Mutating a minibinder against Treponema glycine–tRNA ligase

The target is glycine–tRNA ligase from Treponema, possibly a single domain of it.

Target sequence: MAPIKLAVLPLIKKDGLPEKAREIMNDFKFDIACQYDEKDSIGKRYRRQDAIGTPFCVTVDHQSLEDNCVTIRYRDTMKQERVPIADLKSIIYEKVSLRKVLEKI

Starting minibinder: QSAPLRELLRLLRRMERQRRRARAEGRPPRLRDPDEEDEDPDVVAADDFIAAVVRATPGQPTPAYEPETPGEGSEDAAFEAGLRTARALQ

Backbone model:
Amino acid sequence: MAPIKLAVLPLIKKDGLPEKAREIMNDFKFDIACQYDEKDSIGKRYRRQDAIGTPFCVTVDHQSLEDNCVTIRYRDTMKQERVPIADLKSIIYEKVSLRKVLEKI
Amino acid sequence: QSAPLRELLRLLRRMERQRRRARAEGRPPRLRDPDEEDEDPDVVAADDFIAAVVRATPGQPTPAYEPETPGEGSEDAAFEAGLRTARALQ
Repeated sequence: MAPIKLAVLPLIKKDGLPEKAREIMNDFKFDIACQYDEKDSIGKRYRRQDAIGTPFCVTVDHQSLEDNCVTIRYRDTMKQERVPIADLKSIIYEKVSLRKVLEKI
Repeated sequence: QSAPLRELLRLLRRMERQRRRARAEGRPPRLRDPDEEDEDPDVVAADDFIAAVVRATPGQPTPAYEPETPGEGSEDAAFEAGLRTARALQ
């Protein structure tokens, strides 16, 4: 069982990305266990989250500030897709609900 | 070739020449203590490159990373992520 369900990551520690990432995380922090991580390169951060089993990583990049989309990475498949921030809650909650059902079976 | 792909390939070629030149001069890769943070030149170089890739490829997901192996340089990992982005654009 993963202690953190969602990690929210700025691509780099500048250019307004950390601030945007914290805004997104704050929308989730009362609903699911989530973590913000800005240390090291993005690749090392993915490795840390994979090591503790975090199922979803959301990455905020420079395009996010303009198009209001983020990249979501799924640990189980290692696939990534770019999604609107507005859709993020429904995407994550649907997958979390299904995962809880499968874990009880 | 599309303009985003052309620009990405230019960035990748420049970085590859840079890496090859450092190797030919007999300098070891820039290796730093893994515990250094924020001002690690390897991380700064990786961040600069990946930011350039993102700017050159509007509408694409953040470049895909494989889990880094222990001891892998951040700049090298960023270069590999750029290659994956270029393959996805072809």

All structures and effects described here come from computational prediction, not from measurement.

1. G59S+T62E+P63L alters a loop of the starting design, the initial template. Binder G59 makes a backbone hydrogen bond to target Q63, and P63 grazes target Q80. Binder T62 packs against target T59 and T71 and hydrogen-bonds to D61, T71 and Q80. The mutant is predicted to weaken binding greatly. No reliable pose emerges, but a glutamate near the target's acidic D61 and a reshaped loop are both plausible causes.

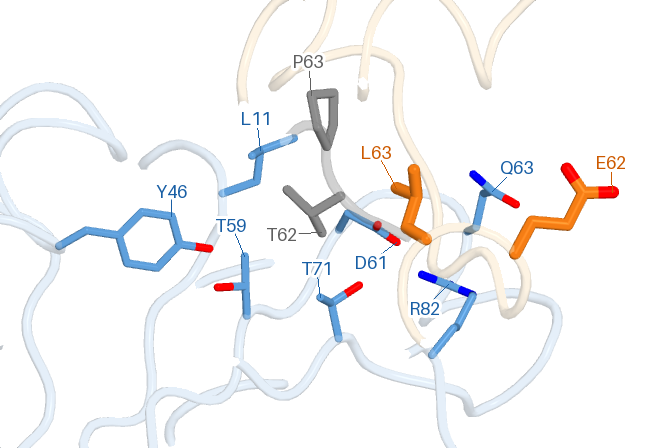
T62E and P63L overlaid on the template's pose near target T59, D61 and T71, with old side chains gray, new ones orange and target residues blue. In every panel, a dashed line is a polar contact in that particular model; the text goes by what most predictions agree on, which may be fewer bonds.

2. E37H+E68A replaces two loop glutamates that have no steady contact with the target. Predicted affinity is essentially unchanged, and the template stays. Neither new residue makes lasting contact. The pose shifts, trading binder D48's salt bridge with target K14 for one between binder D33 and target K44, and the changes may roughly cancel.

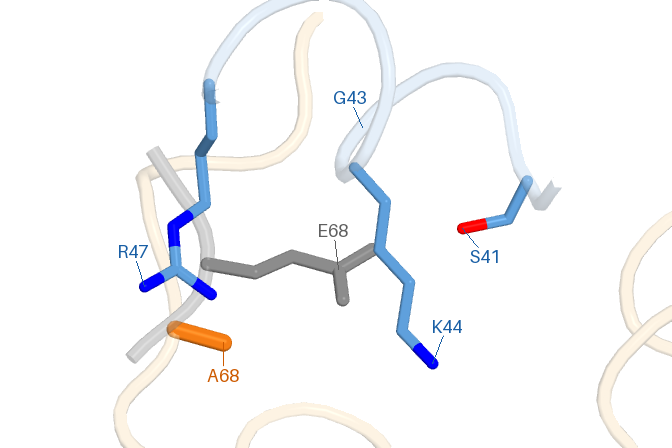
E68A with target S41, G43, K44 and R47.

3. In E37S+Y65L+S74D, binder E37 starts out free of the target, Y65 packs against target I42, G43 and Y46, and S74, in helix 3, hydrogen-bonds to target S41. The combination is computed to be favorable and becomes the template. S37 and L65 make no steady contact, but D74 forms a salt bridge with target R47. In a shifted pose, binder D33 pairs with target K44 and P61 packs on target Q80, while the bridge to K14 is lost. Matching acids to this basic target helix may outweigh the lost aromatic packing, though no mutation is tested alone.

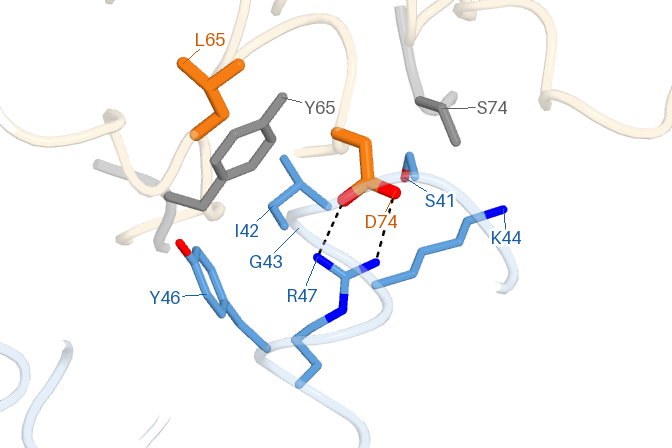
Y65L and S74D with target I42, G43, Y46 and R47.

4. T62P+T69Y+T85R removes three threonines, of which only T62 engages the target, hydrogen-bonding to D61, T71 and Q80. The predicted effect is strongly negative. P62 packs on target L11 and T71 and keeps the backbone bond to Q80 but loses the others, while Y69 and R85 make no steady contact. Proline has neither a hydroxyl nor a backbone NH, which makes it the likeliest cause.

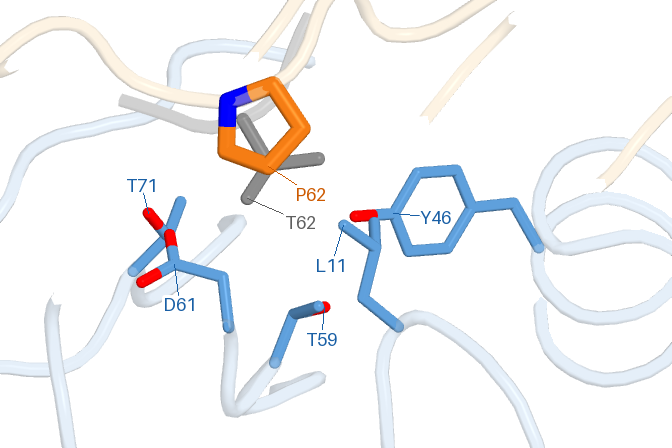
T62P with target L11, T59, D61 and T71.

5. A45S+T69Y changes two loop residues, neither in steady contact with the target. Predicted affinity increases, and this mutant is the new template. The new side chains do not engage the target either. Binder P61 gains packing on target T71 and binder A64 loses it on target Y46, which hardly explains the gain. The result does suggest that T69Y was not the main problem in mutant 4.

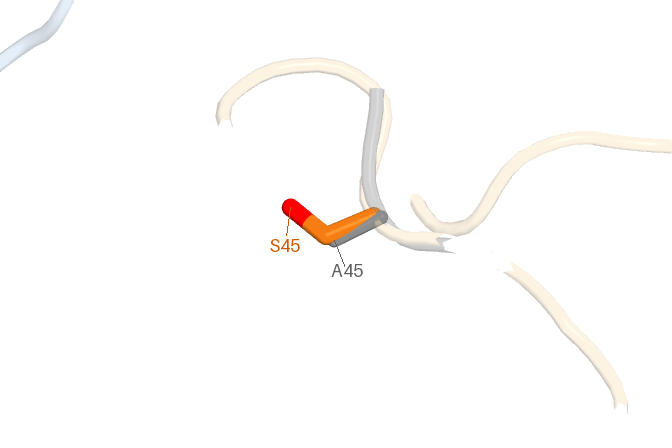
A45S, with no target residue near enough to be drawn.

6. D33W+V54R affects two points of contact. Binder D33 forms a salt bridge with target K44, while V54, in helix 2, packs on target L11 and D61 and bonds through its backbone to Q63. The pair is predicted to be highly damaging, and the complex cannot be modelled with confidence. Tryptophan cannot replace the ion pair, and a long, charged arginine may fit poorly against L11, so either could be responsible.

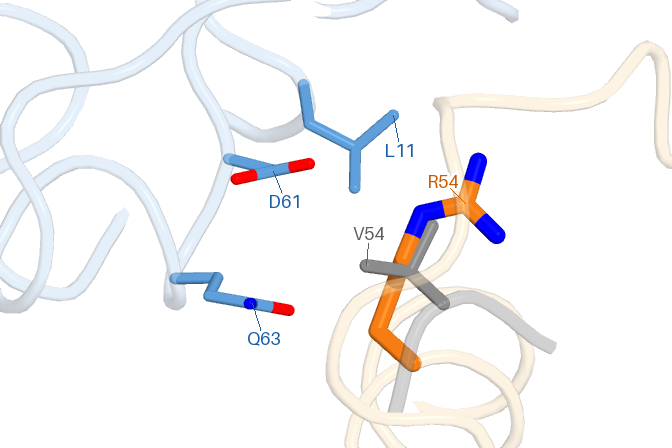
V54R with target L11, D61 and Q63.

7. L9R+P29L+T62P combines two positions that do not touch the target with T62, now hydrogen-bonded to target T71 and Q80. Predicted affinity decreases sharply. R9 and L29 stay off the target, and P62 again packs on L11 and T71 without hydrogen-bonding to T71. Binder I50 also loses its packing on target I42. The repeated pattern points toward position 62, although the other mutations could disturb the binder's fold.

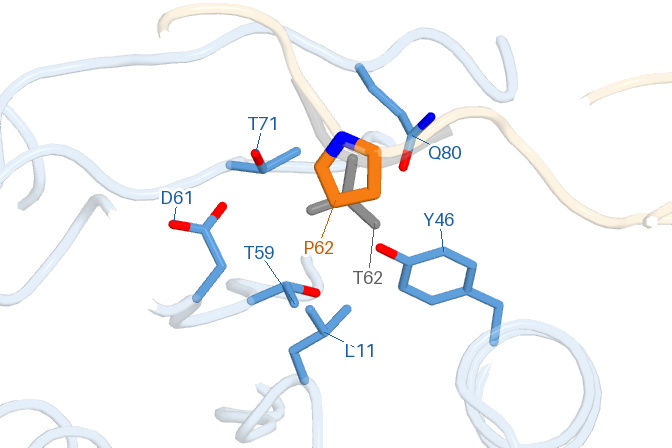
T62P with target L11, T71 and Q80.

8. P58R+E66A replaces a proline that brushes target Q63 and a glutamate that forms salt bridges with target R47 and R73. That glutamate also packs on target M78 and lies near the like charge of D50. The mutant is computed to be very unfavorable. The pose shifts, with R58 pairing with the target's own E66 and binder A66 packing on target Y46. Binder V54 loses its backbone bond to Q63. One new salt bridge probably cannot make up for the two removed.

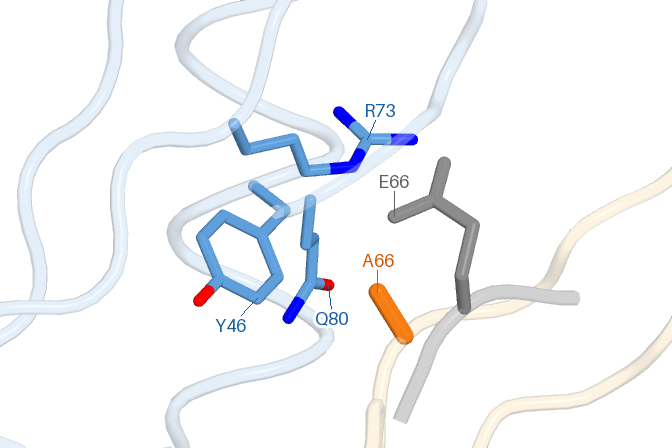
E66A with target Y46, R73 and Q80, the template overlaid on the new pose.

9. In P28S+V54F+T62P, binder P28 has no target partner, V54 rests on target L11 and D61, and T62 bonds to target T71 and Q80. These mutations are predicted to weaken binding severely. In a shifted pose, F54 still packs on L11 and D61 but lacks the backbone bond to Q63. S28 and P62 make no steady contact, and binder E66 loses target R73. The larger ring and the proline may together displace the binding loop.

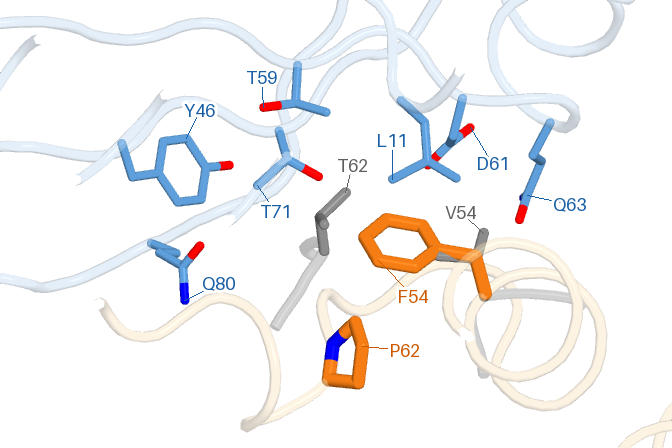
V54F and T62P with target L11, D61, Q63 and T71.

10. R10S+V54F+T62P makes the same substitutions at the two interface positions, along with one at R10, a helix 1 residue without target contacts. The predicted effect is again strongly negative. This time no dependable pose is found. Since the third mutation differs from that in mutant 9, the shared pair is the probable cause.

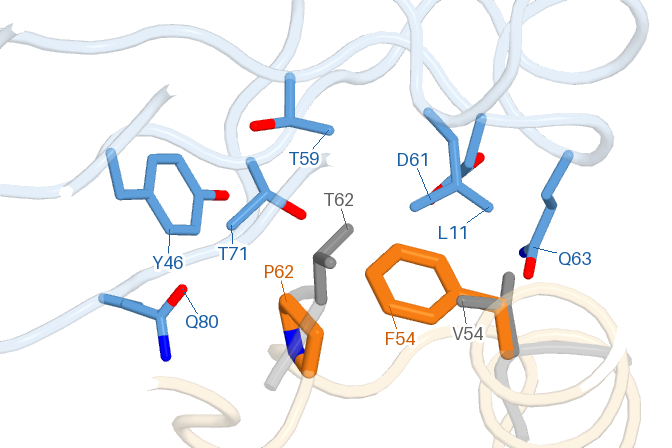
T62P and V54F with target L11, Q63, T71 and Q80.

11. S37E+T62P+P70R changes two loop residues that do not engage the target, together with T62 and its bonds to target T71 and Q80. Predicted affinity falls steeply. P62 packs on L11 and T71 with no hydrogen bonds, and E37 and R70 add no contacts. T62P is never tested alone, but its poor showing with varied partners suggests that nonpolar packing cannot replace the threonine's hydrogen bonds.

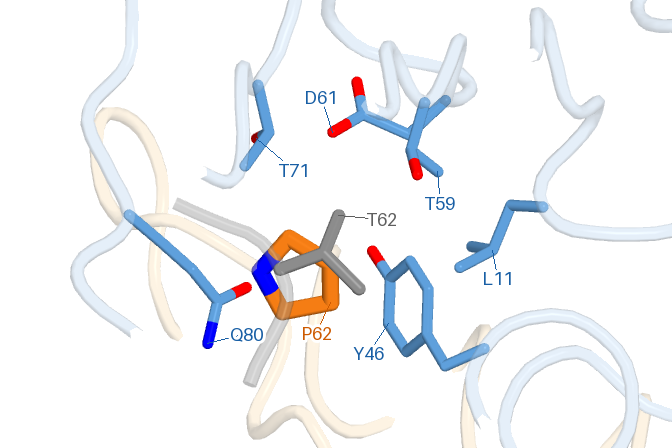
T62P with target L11, T71 and Q80.

12. T57N+L65I+P67E alters lightly engaged loop residues. Binder T57 grazes target Q63, the backbone of L65 now bonds to target R47, and P67 just reaches that same arginine. The set is computed to be highly unfavorable. N57 still grazes Q63, but I65 and E67 have no steady contact, so the added acid finds no partner. Branching near the backbone at 65 or loss of proline's rigidity at 67 may reshape the loop, though the lost contacts seem modest for so large an effect.

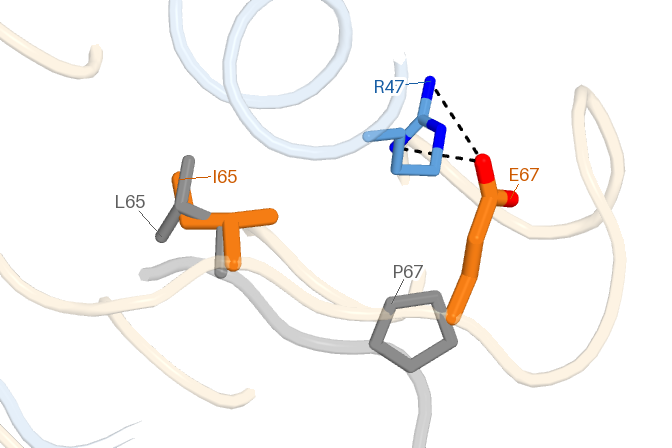
P67E and L65I with target R47.

13. I50Y+V54S changes the hydrophobic face of helix 2, where I50 packs on target L11 and I42, and V54 on L11 and D61. The mutant is predicted to be very damaging. Y50 packs on target S41 and I42 instead, while S54 scarcely reaches L11 or D61 and loses the backbone bond to Q63. New contacts between binder R55 and target H62 do not appear to compensate. L11 loses both of these close partners, suggesting that it suits medium-sized aliphatic side chains.

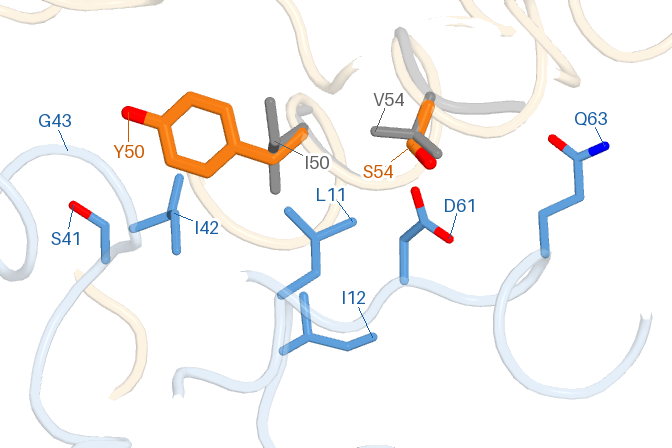
I50Y and V54S with target L11, S41, I42 and D61.

14. P58A+G59A+Q60L rewrites three consecutive loop residues. Binder P58 and Q60 lightly touch target Q63 and R82, respectively, and G59 makes its backbone bond to Q63. Predicted affinity decreases greatly, and the binder has no trustworthy placement. Glycine can adopt backbone angles that are strained for other residues, which might explain why both mutants that replace G59 fare badly. Neither isolates it, however.

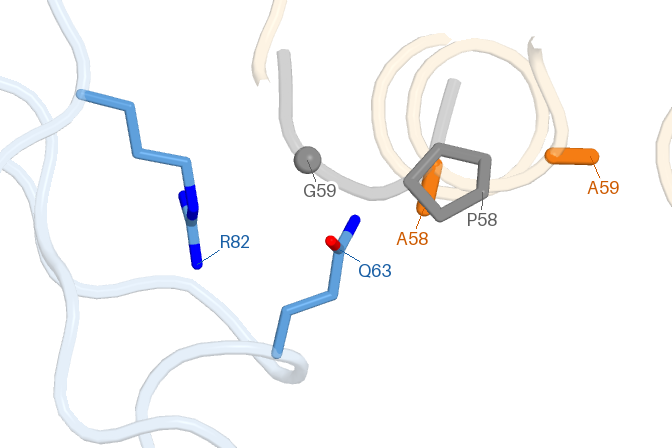
G59A and P58A overlaid on the template's pose, with target Q63 and R82.

15. In D47M+I50W+P58S, binder D47 packs on target I12, I50 packs on target L11 and I42, and P58 skims target Q63. The computed result is strongly unfavorable. Without a credible pose, the cause is uncertain. Tryptophan may be too bulky for the space isoleucine fills, in keeping with the mutant carrying tyrosine there.

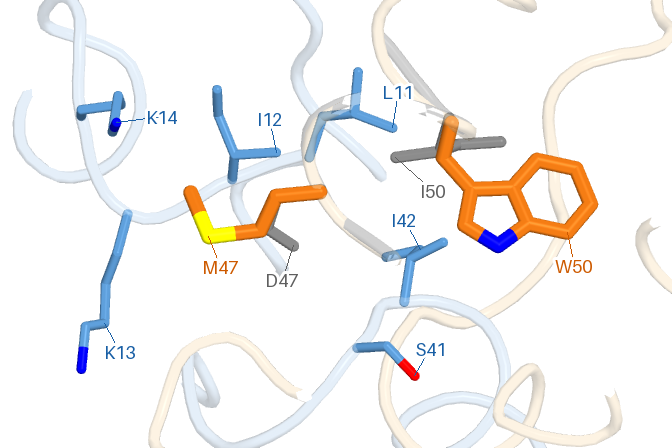
D47M and I50W overlaid on the template's pose, with target L11, I12 and I42.

16. D47N+E66M neutralizes two binder acids: D47, which lies against target I12, and E66, which bridges target R47 and R73. The mutant is predicted to weaken binding markedly. N47 hydrogen-bonds to the backbone of target D40 and I42 and packs on S41, but M66 only grazes G43, and binder V54 loses contact with L11. As with alanine, an uncharged residue at 66 gives up both salt bridges, the likeliest reason for the decline.

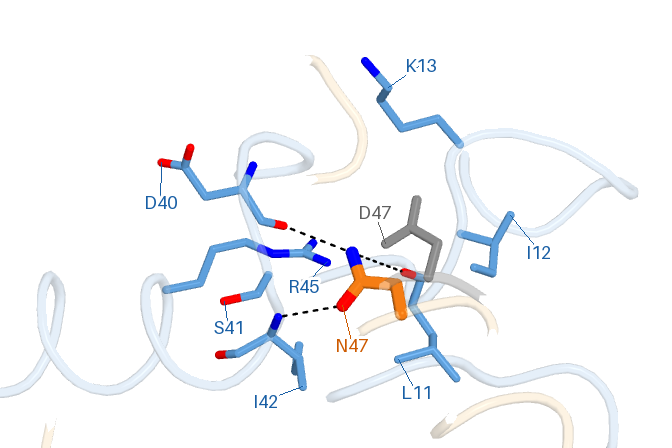
D47N with target I12, D40, S41 and I42.

The best design is mutant 5, which carries E37S+A45S+Y65L+T69Y+S74D. Its interface is modelled with confidence, and it is predicted to bind far better than the starting design.

Final sequence: QSAPLRELLRLLRRMERQRRRARAEGRPPRLRDPDESDEDPDVVSADDFIAAVVRATPGQPTPALEPEYPGEGDEDAAFEAGLRTARALQ

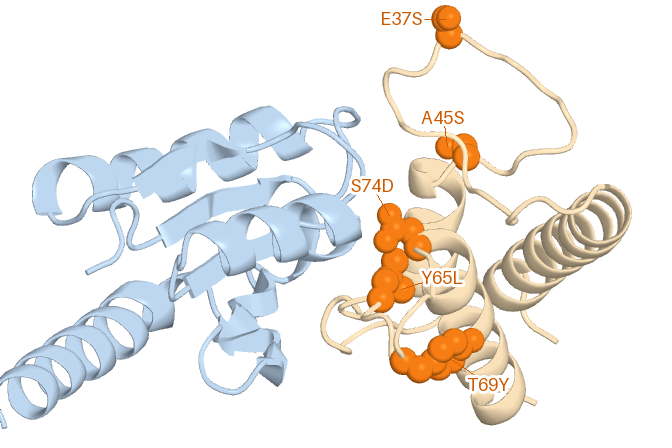
The final complex, with the target pale blue, the binder pale orange and side chains that differ from the start as orange spheres.

Although no mutation is tested singly, the predictions favor a consistent arrangement. Medium-sized aliphatic residues at binder positions 50 and 54 cover target L11, with D47 alongside on target I12. The following loop needs its shape: G59 bonds to target Q63, P61 packs on the target's strands, and T62 hydrogen-bonds to T71 and Q80. Acidic side chains meet the target's positive charges, with binder E66 pairing with R47 and R73, D74 with R47, D33 with K44 and D35 with K13. The predictions argue against aromatic bulk at 50 or 54, arginine or serine at 54, proline or glutamate at 62, an uncharged residue at 66, and changes to the proline and glycine pattern of the binding loop.